User: What surface does this nanobody cover on its target, NAD(P)H-dependent oxidoreductase subunit E from a Dehalococcoidia bacterium?

Target, possibly a single domain: MERVEMMTTVAVDKADEIVDKYEGKSNALIQILLEIQHEDRWLSKEVLTRVGERLATPLSQIYQIATFYKAFSLAPRGQHMVTACMGR

Starting nanobody, numbered sequentially along the chain: QVQLQESGGGLVQAGGSLRLSCAASGSSLSTYLVGWYRQAPGKQRELVAVIGDERTYYADSVKGRFTISRDNAKNTVYLQMDSLRPEDTAVYYCNALDTSGKIKSYWGQGTQVTVSS

Advisor: It covers a mostly helical patch where the target's I30, L34, I65, F68 and Y69 lie among polar residues. The binder's CDR3 meets the stretch from I30 to E35, CDR1 and CDR2 gather around F68, and the framework touches the target's N27. All structures and binding effects here are computed, with no experimental measurement behind them.

User: With the starting design as the reference, what does L33I+D53H do?

Advisor: The model finds this pair much less likely to bind. In the reference, the binder's L33 in CDR1 rests against the target's F68 and Y69, while D53 in CDR2 makes no lasting contact. The variant has no reliable placement, and this trial cannot separate the two replacements.

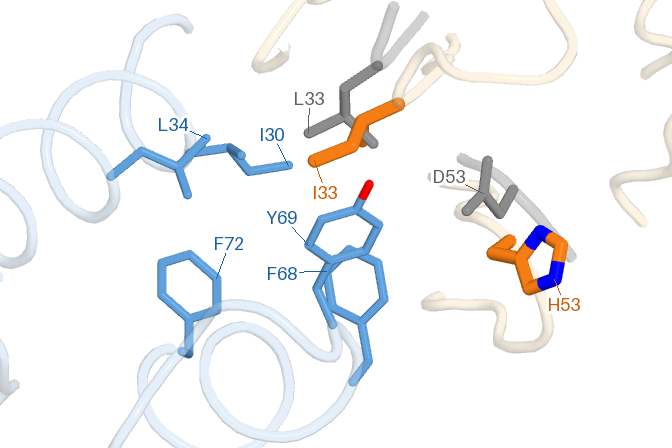
L33I+D53H near the target's I30, L34, F68, Y69 and F72, with old side chains gray, new ones orange and target residues blue. Throughout, dashed lines are the polar contacts of just the one model drawn; the discussion ignores those that don't recur across predictions.

User: What about I103Y in CDR3?

Advisor: Binding becomes more likely, by the model. Isoleucine touches the target's L34 and E35. Tyrosine keeps both, reaches H38 and adds a backbone hydrogen bond to Q31. The longer, flat side chain probably covers this helix face better. I103Y joins the reference.

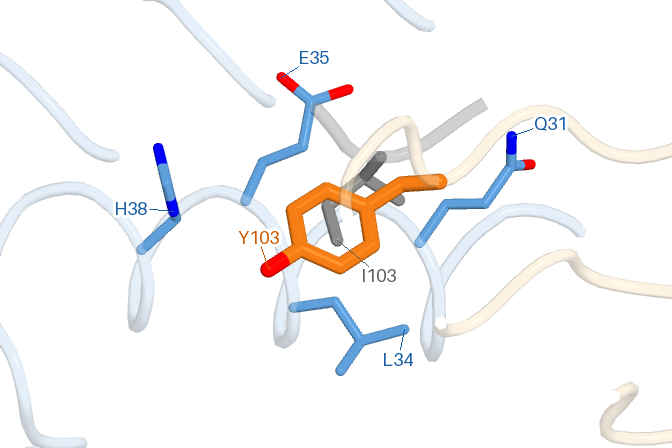
I103Y beside the target's Q31, L34, E35 and H38.

User: And D53R?

Advisor: It is predicted to be less likely to bind, so D53 stays. Neither aspartate nor arginine holds a contact with the target. Reversing the charge may matter at a distance, but the contacts offer no explanation.

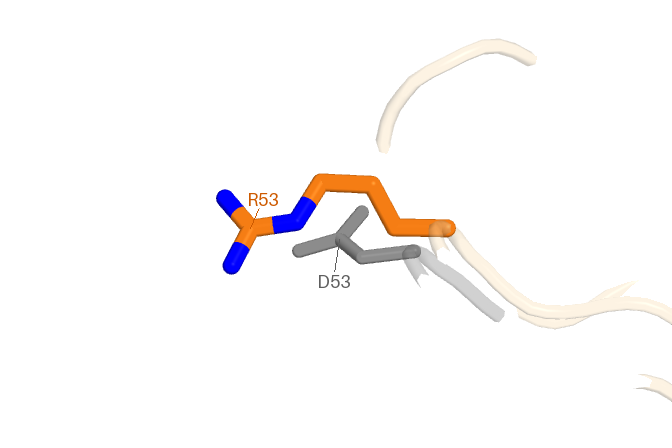
D53R, with no target residue near enough to draw.

User: How does I51V+L97F fare?

Advisor: The model rates it much less likely to bind and cannot place it with confidence. The binder's I51 in CDR2 only grazes the target's F68, whereas L97 in CDR3 nestles against I30, Q31 and L34. A rigid ring could crowd that spot, though I51V may share the blame. Neither is kept.

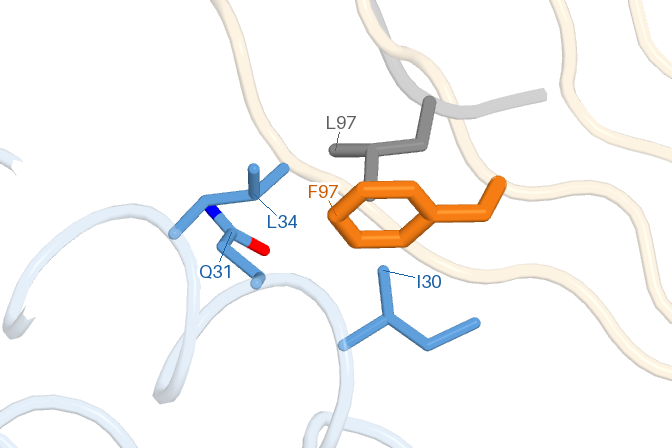
L97F beside the target's I30, Q31 and L34.

User: What happens with R55E+G101Y?

Advisor: Together they make the design more likely to bind, by the model, and both enter the reference. In CDR2, R55 touches the target's F68 and hydrogen bonds to the backbone of T67. Glutamate gives up that bond but lies against F68, Y69 and K70, where its negative charge may suit the lysine. The binder's L33 loses touch with F68. Position 101 in CDR3 has no consistent contact before or after, yet the gain can only be credited to the pair.

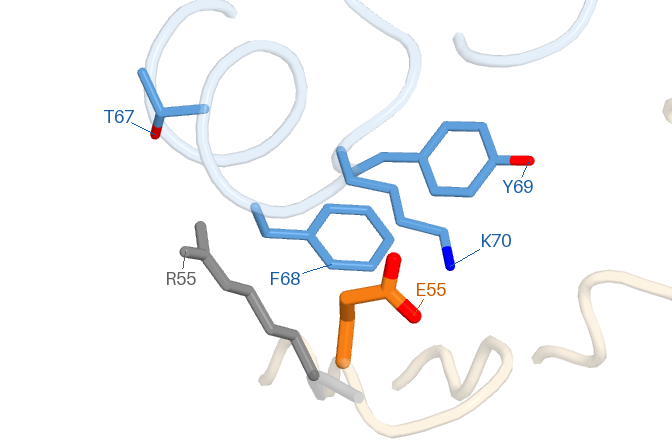
R55E near the target's T67, F68, Y69 and K70.

User: What does Y103R do?

Advisor: This variant is much less likely to bind in the prediction. The binder's Y103 spans the target's L34, E35 and H38 and bonds through the backbone to Q31, but with arginine no dependable pose emerges. A positive charge might seem suited to E35, yet it apparently cannot substitute for the ring. Tyrosine stays.

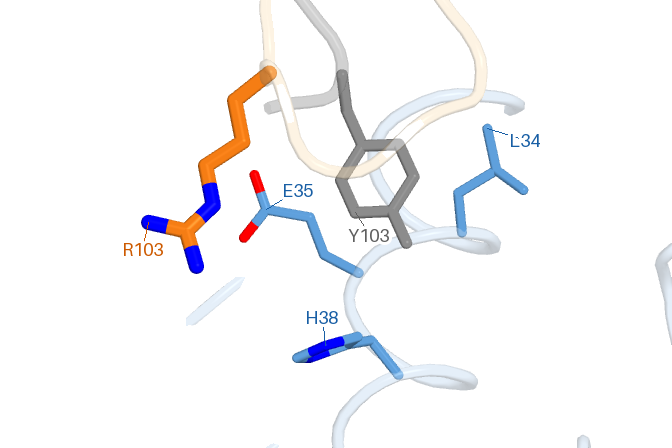
Y103R laid onto the earlier design's pose, near the target's L34, E35 and H38.

User: And T56L in CDR2?

Advisor: By the model, binding is much less likely, and the complex becomes uncertain. The binder's T56 only brushes the target's F68, so its contacts do not account for so large a drop. The reference is unchanged.

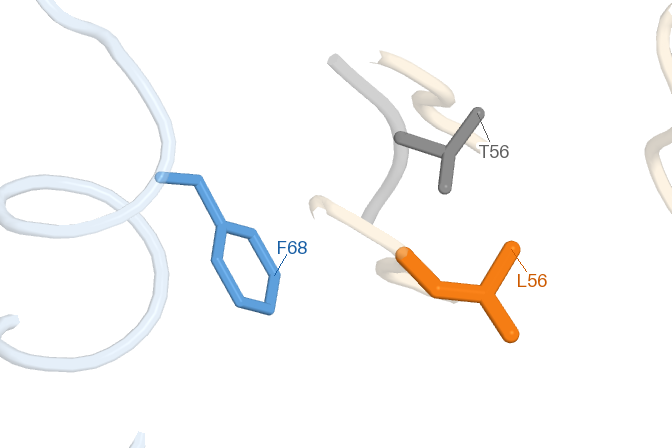
T56L near the target's F68.

User: What about T56S?

Advisor: The predicted likelihood of binding is about the same. Serine skims the target's F68 just as threonine does, although the binder's E55 loses contact with K70. The threonine methyl group seems dispensable, but with nothing gained, T56 stays.

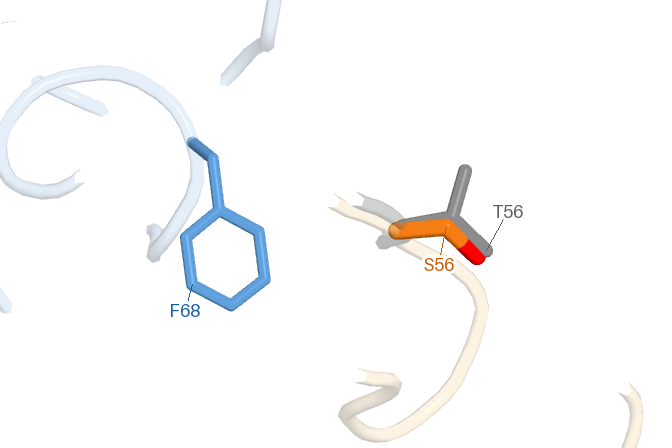
T56S near the target's F68.

User: How does Y57N turn out?

Advisor: The model considers it much less likely to bind. The binder's Y57 in CDR2 lies across the target's Q64, I65 and F68, and the asparagine variant has no trustworthy pose. A short polar side chain probably cannot cover this largely hydrophobic surface, so Y57 remains.

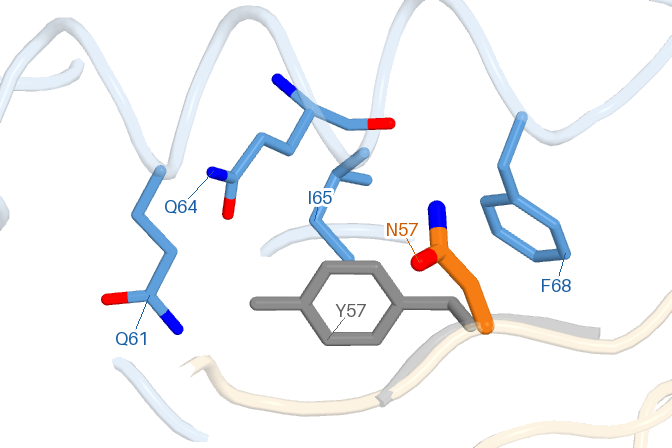
Y57N laid onto the earlier design's pose, near the target's Q61, Q64, I65 and F68.

User: What does L33I do alone?

Advisor: It leaves the design much less likely to bind, by the model. Leucine leans on the target's Y69, while the isoleucine variant cannot be placed reliably. The two are equal in size, but isoleucine branches closer to the backbone, so shape is the likely issue. L33I could therefore explain the earlier L33I+D53H result, and it is dropped.

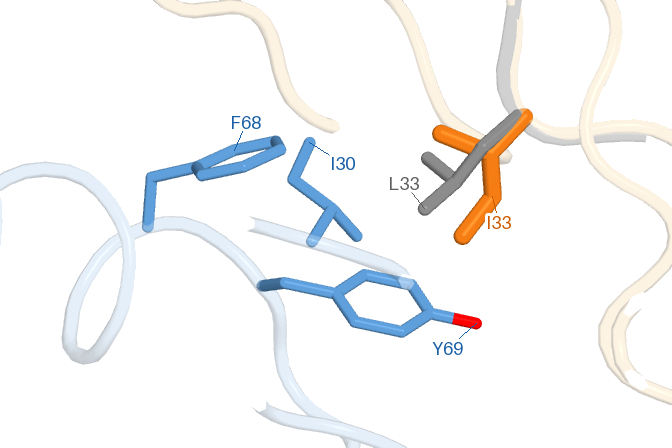
L33I laid onto the earlier design's pose, near the target's I30, F68 and Y69.

User: And Y57I?

Advisor: Binding is predicted to be much less likely. Isoleucine keeps tyrosine's contacts with the target's I65 and F68 but misses Q64. Elsewhere, hydrogen bonds disappear from the binder's Y37 to the target's N27 backbone and from the binder's S105 to the target's Q31. Hydrophobicity alone seems insufficient, and the ring may help seat the whole nanobody. Y57 is retained.

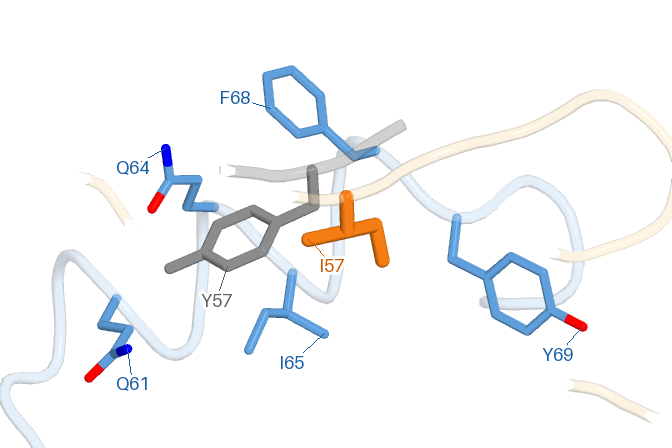
Y57I near the target's Q61, Q64, I65, F68 and Y69.

User: What about L33I+Y57F?

Advisor: This pair comes out much less likely to bind in the model and is set aside. The reference has L33 against the target's Y69 and Y57 across Q64, I65 and F68, while the variant has no convincing pose. Since L33I does that alone, the trial cannot tell us whether the tyrosine hydroxyl matters.

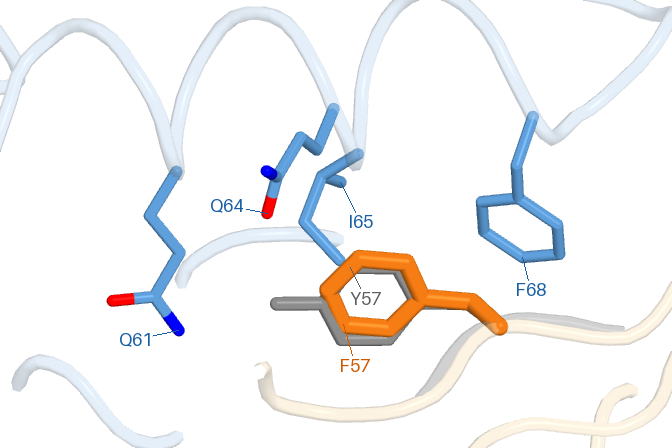
Y57F laid onto the earlier design's pose, near the target's Q61, Q64, I65 and F68.

User: What does K102P in CDR3 do?

Advisor: The model judges it more likely to bind, and it becomes part of the reference. Lysine has no persistent contact, and proline only just reaches the target's E35. However, the binder's neighboring Y103 gains a hydrogen bond to the target's H38. Proline restricts the backbone, so it may hold the loop in a shape that presents the tyrosine well.

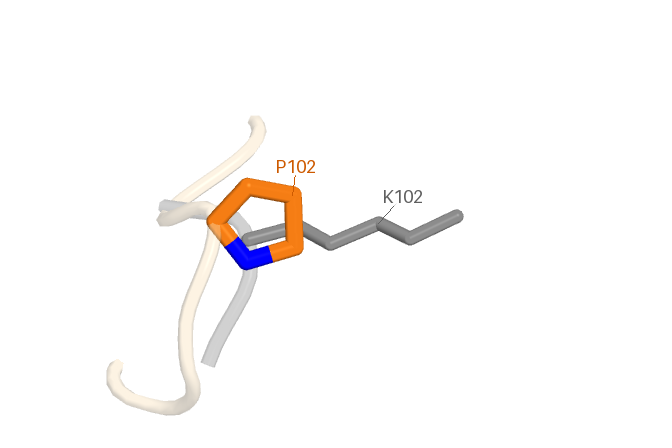
K102P, with no target residue near enough to draw.

User: How about Y103L?

Advisor: Leucine makes binding less likely, by the model. It touches the target's Q31, L34 and E35, but loses the backbone hydrogen bond to Q31 and all contact with H38. The surroundings shift too: the binder's Y101 meets the target's L34 and bonds to its backbone, the binder's L97 leaves L34, and its L33 reaches the target's I30. These new contacts apparently do not compensate, so Y103 stays.

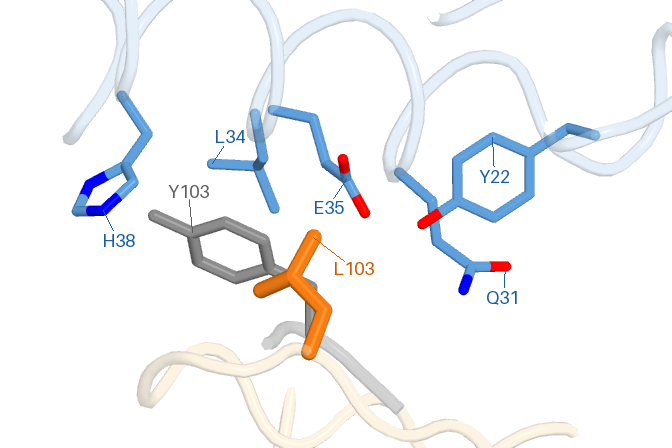
Y103L near the target's Y22, Q31, L34, E35 and H38.

User: And Y101F?

Advisor: The model sees it as about equally likely to bind. In the current reference, the binder's Y101 rests against the target's H38, and phenylalanine does likewise. The hydroxyl appears to add little here. The reference keeps tyrosine.

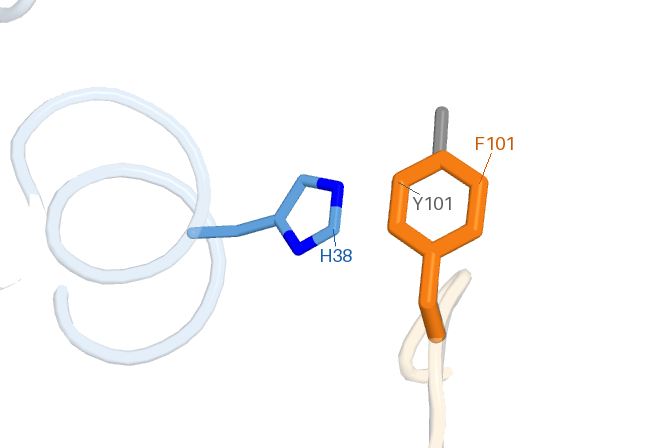
Y101F beside the target's H38.

User: What happens with V50A+Y103R?

Advisor: The result is much less likely to bind, according to the model. In CDR2, V50 touches the target's I30 and F68, but alanine reaches only F68. Arginine at 103 keeps the backbone bond to Q31 and contact with L34, while losing E35 and H38. A new salt bridge from the binder's D53 to the target's K70 does not rescue it, nor do contacts from the binder's L33 and T99 to the target's I30 and L34, respectively. Y103R already fares badly alone, so the cost of V50A is unknown. Neither is adopted.

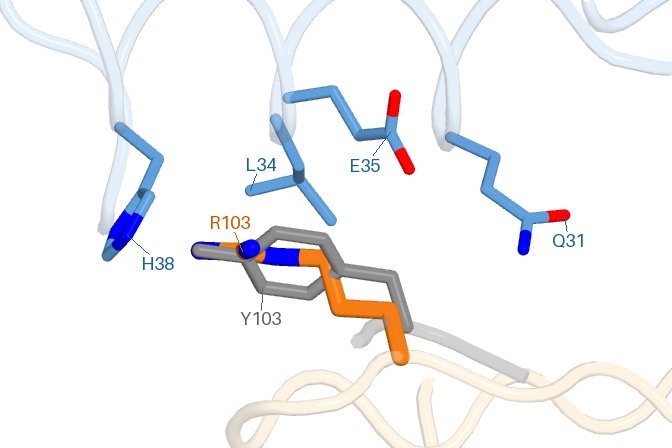
Y103R near the target's Q31, L34, E35 and H38.

User: What about E55R+T56L?

Advisor: Its predicted chance of binding is lower. Arginine regains the hydrogen bond to the target's T67 backbone and stays on F68, but loses glutamate's contact with K70. The binder's L33 returns to F68, which position 56 still only grazes. Either replacement could be responsible. This variant does hold a pose, unlike the earlier T56L one, so leucine's effect may depend on the surrounding sequence. Both are left out.

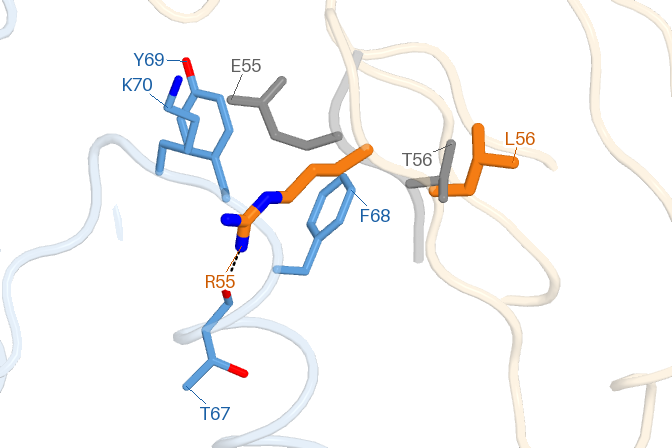
E55R+T56L near the target's T67, F68, Y69 and K70.

User: Which design comes out best overall?

Advisor: The one carrying R55E+G101Y+K102P+I103Y. By the model, it is much more likely to bind than the starting design, and its interface is predicted with confidence.

Its sequence: QVQLQESGGGLVQAGGSLRLSCAASGSSLSTYLVGWYRQAPGKQRELVAVIGDEETYYADSVKGRFTISRDNAKNTVYLQMDSLRPEDTAVYYCNALDTSYPYKSYWGQGTQVTVSS

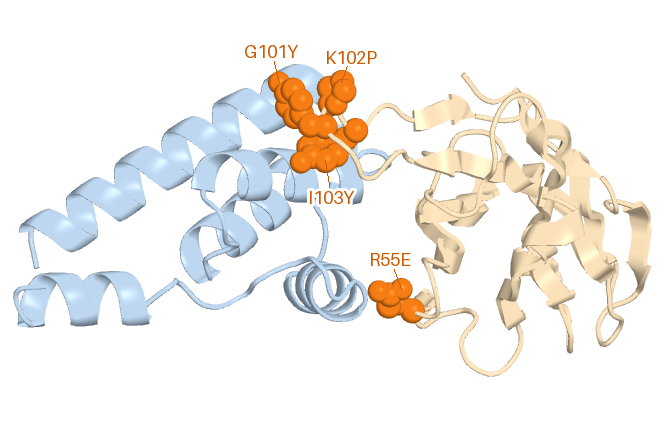
The final complex, with the target pale blue, the binder pale orange and side chains that differ from the start as orange spheres.

User: So what does this target want from a binder?

Advisor: The predictions favor a tyrosine at each of two spots: binder position 57 over the target's Q64, I65 and F68, and position 103 along L34, E35 and H38. Aliphatic side chains do less well at both, as do asparagine at 57 and arginine at 103. Proline at 102 is favored, perhaps because it steadies CDR3.

Between these spots, the model prefers leucine to isoleucine at 33, against the target's Y69. The binder's V50 and L97 supply hydrophobic contacts around the target's I30, and are reasonable to keep, although neither is tested alone. The framework's Y37 and W107 meet the target's N27, and its L47 meets I65.

At the edges, glutamate at 55 and tyrosine at 101 are favored as a pair, with phenylalanine doing as well at 101. Position 56 accepts threonine or serine. The predictions advise against leucine there, and against arginine at 53, even though those positions make little or no direct contact.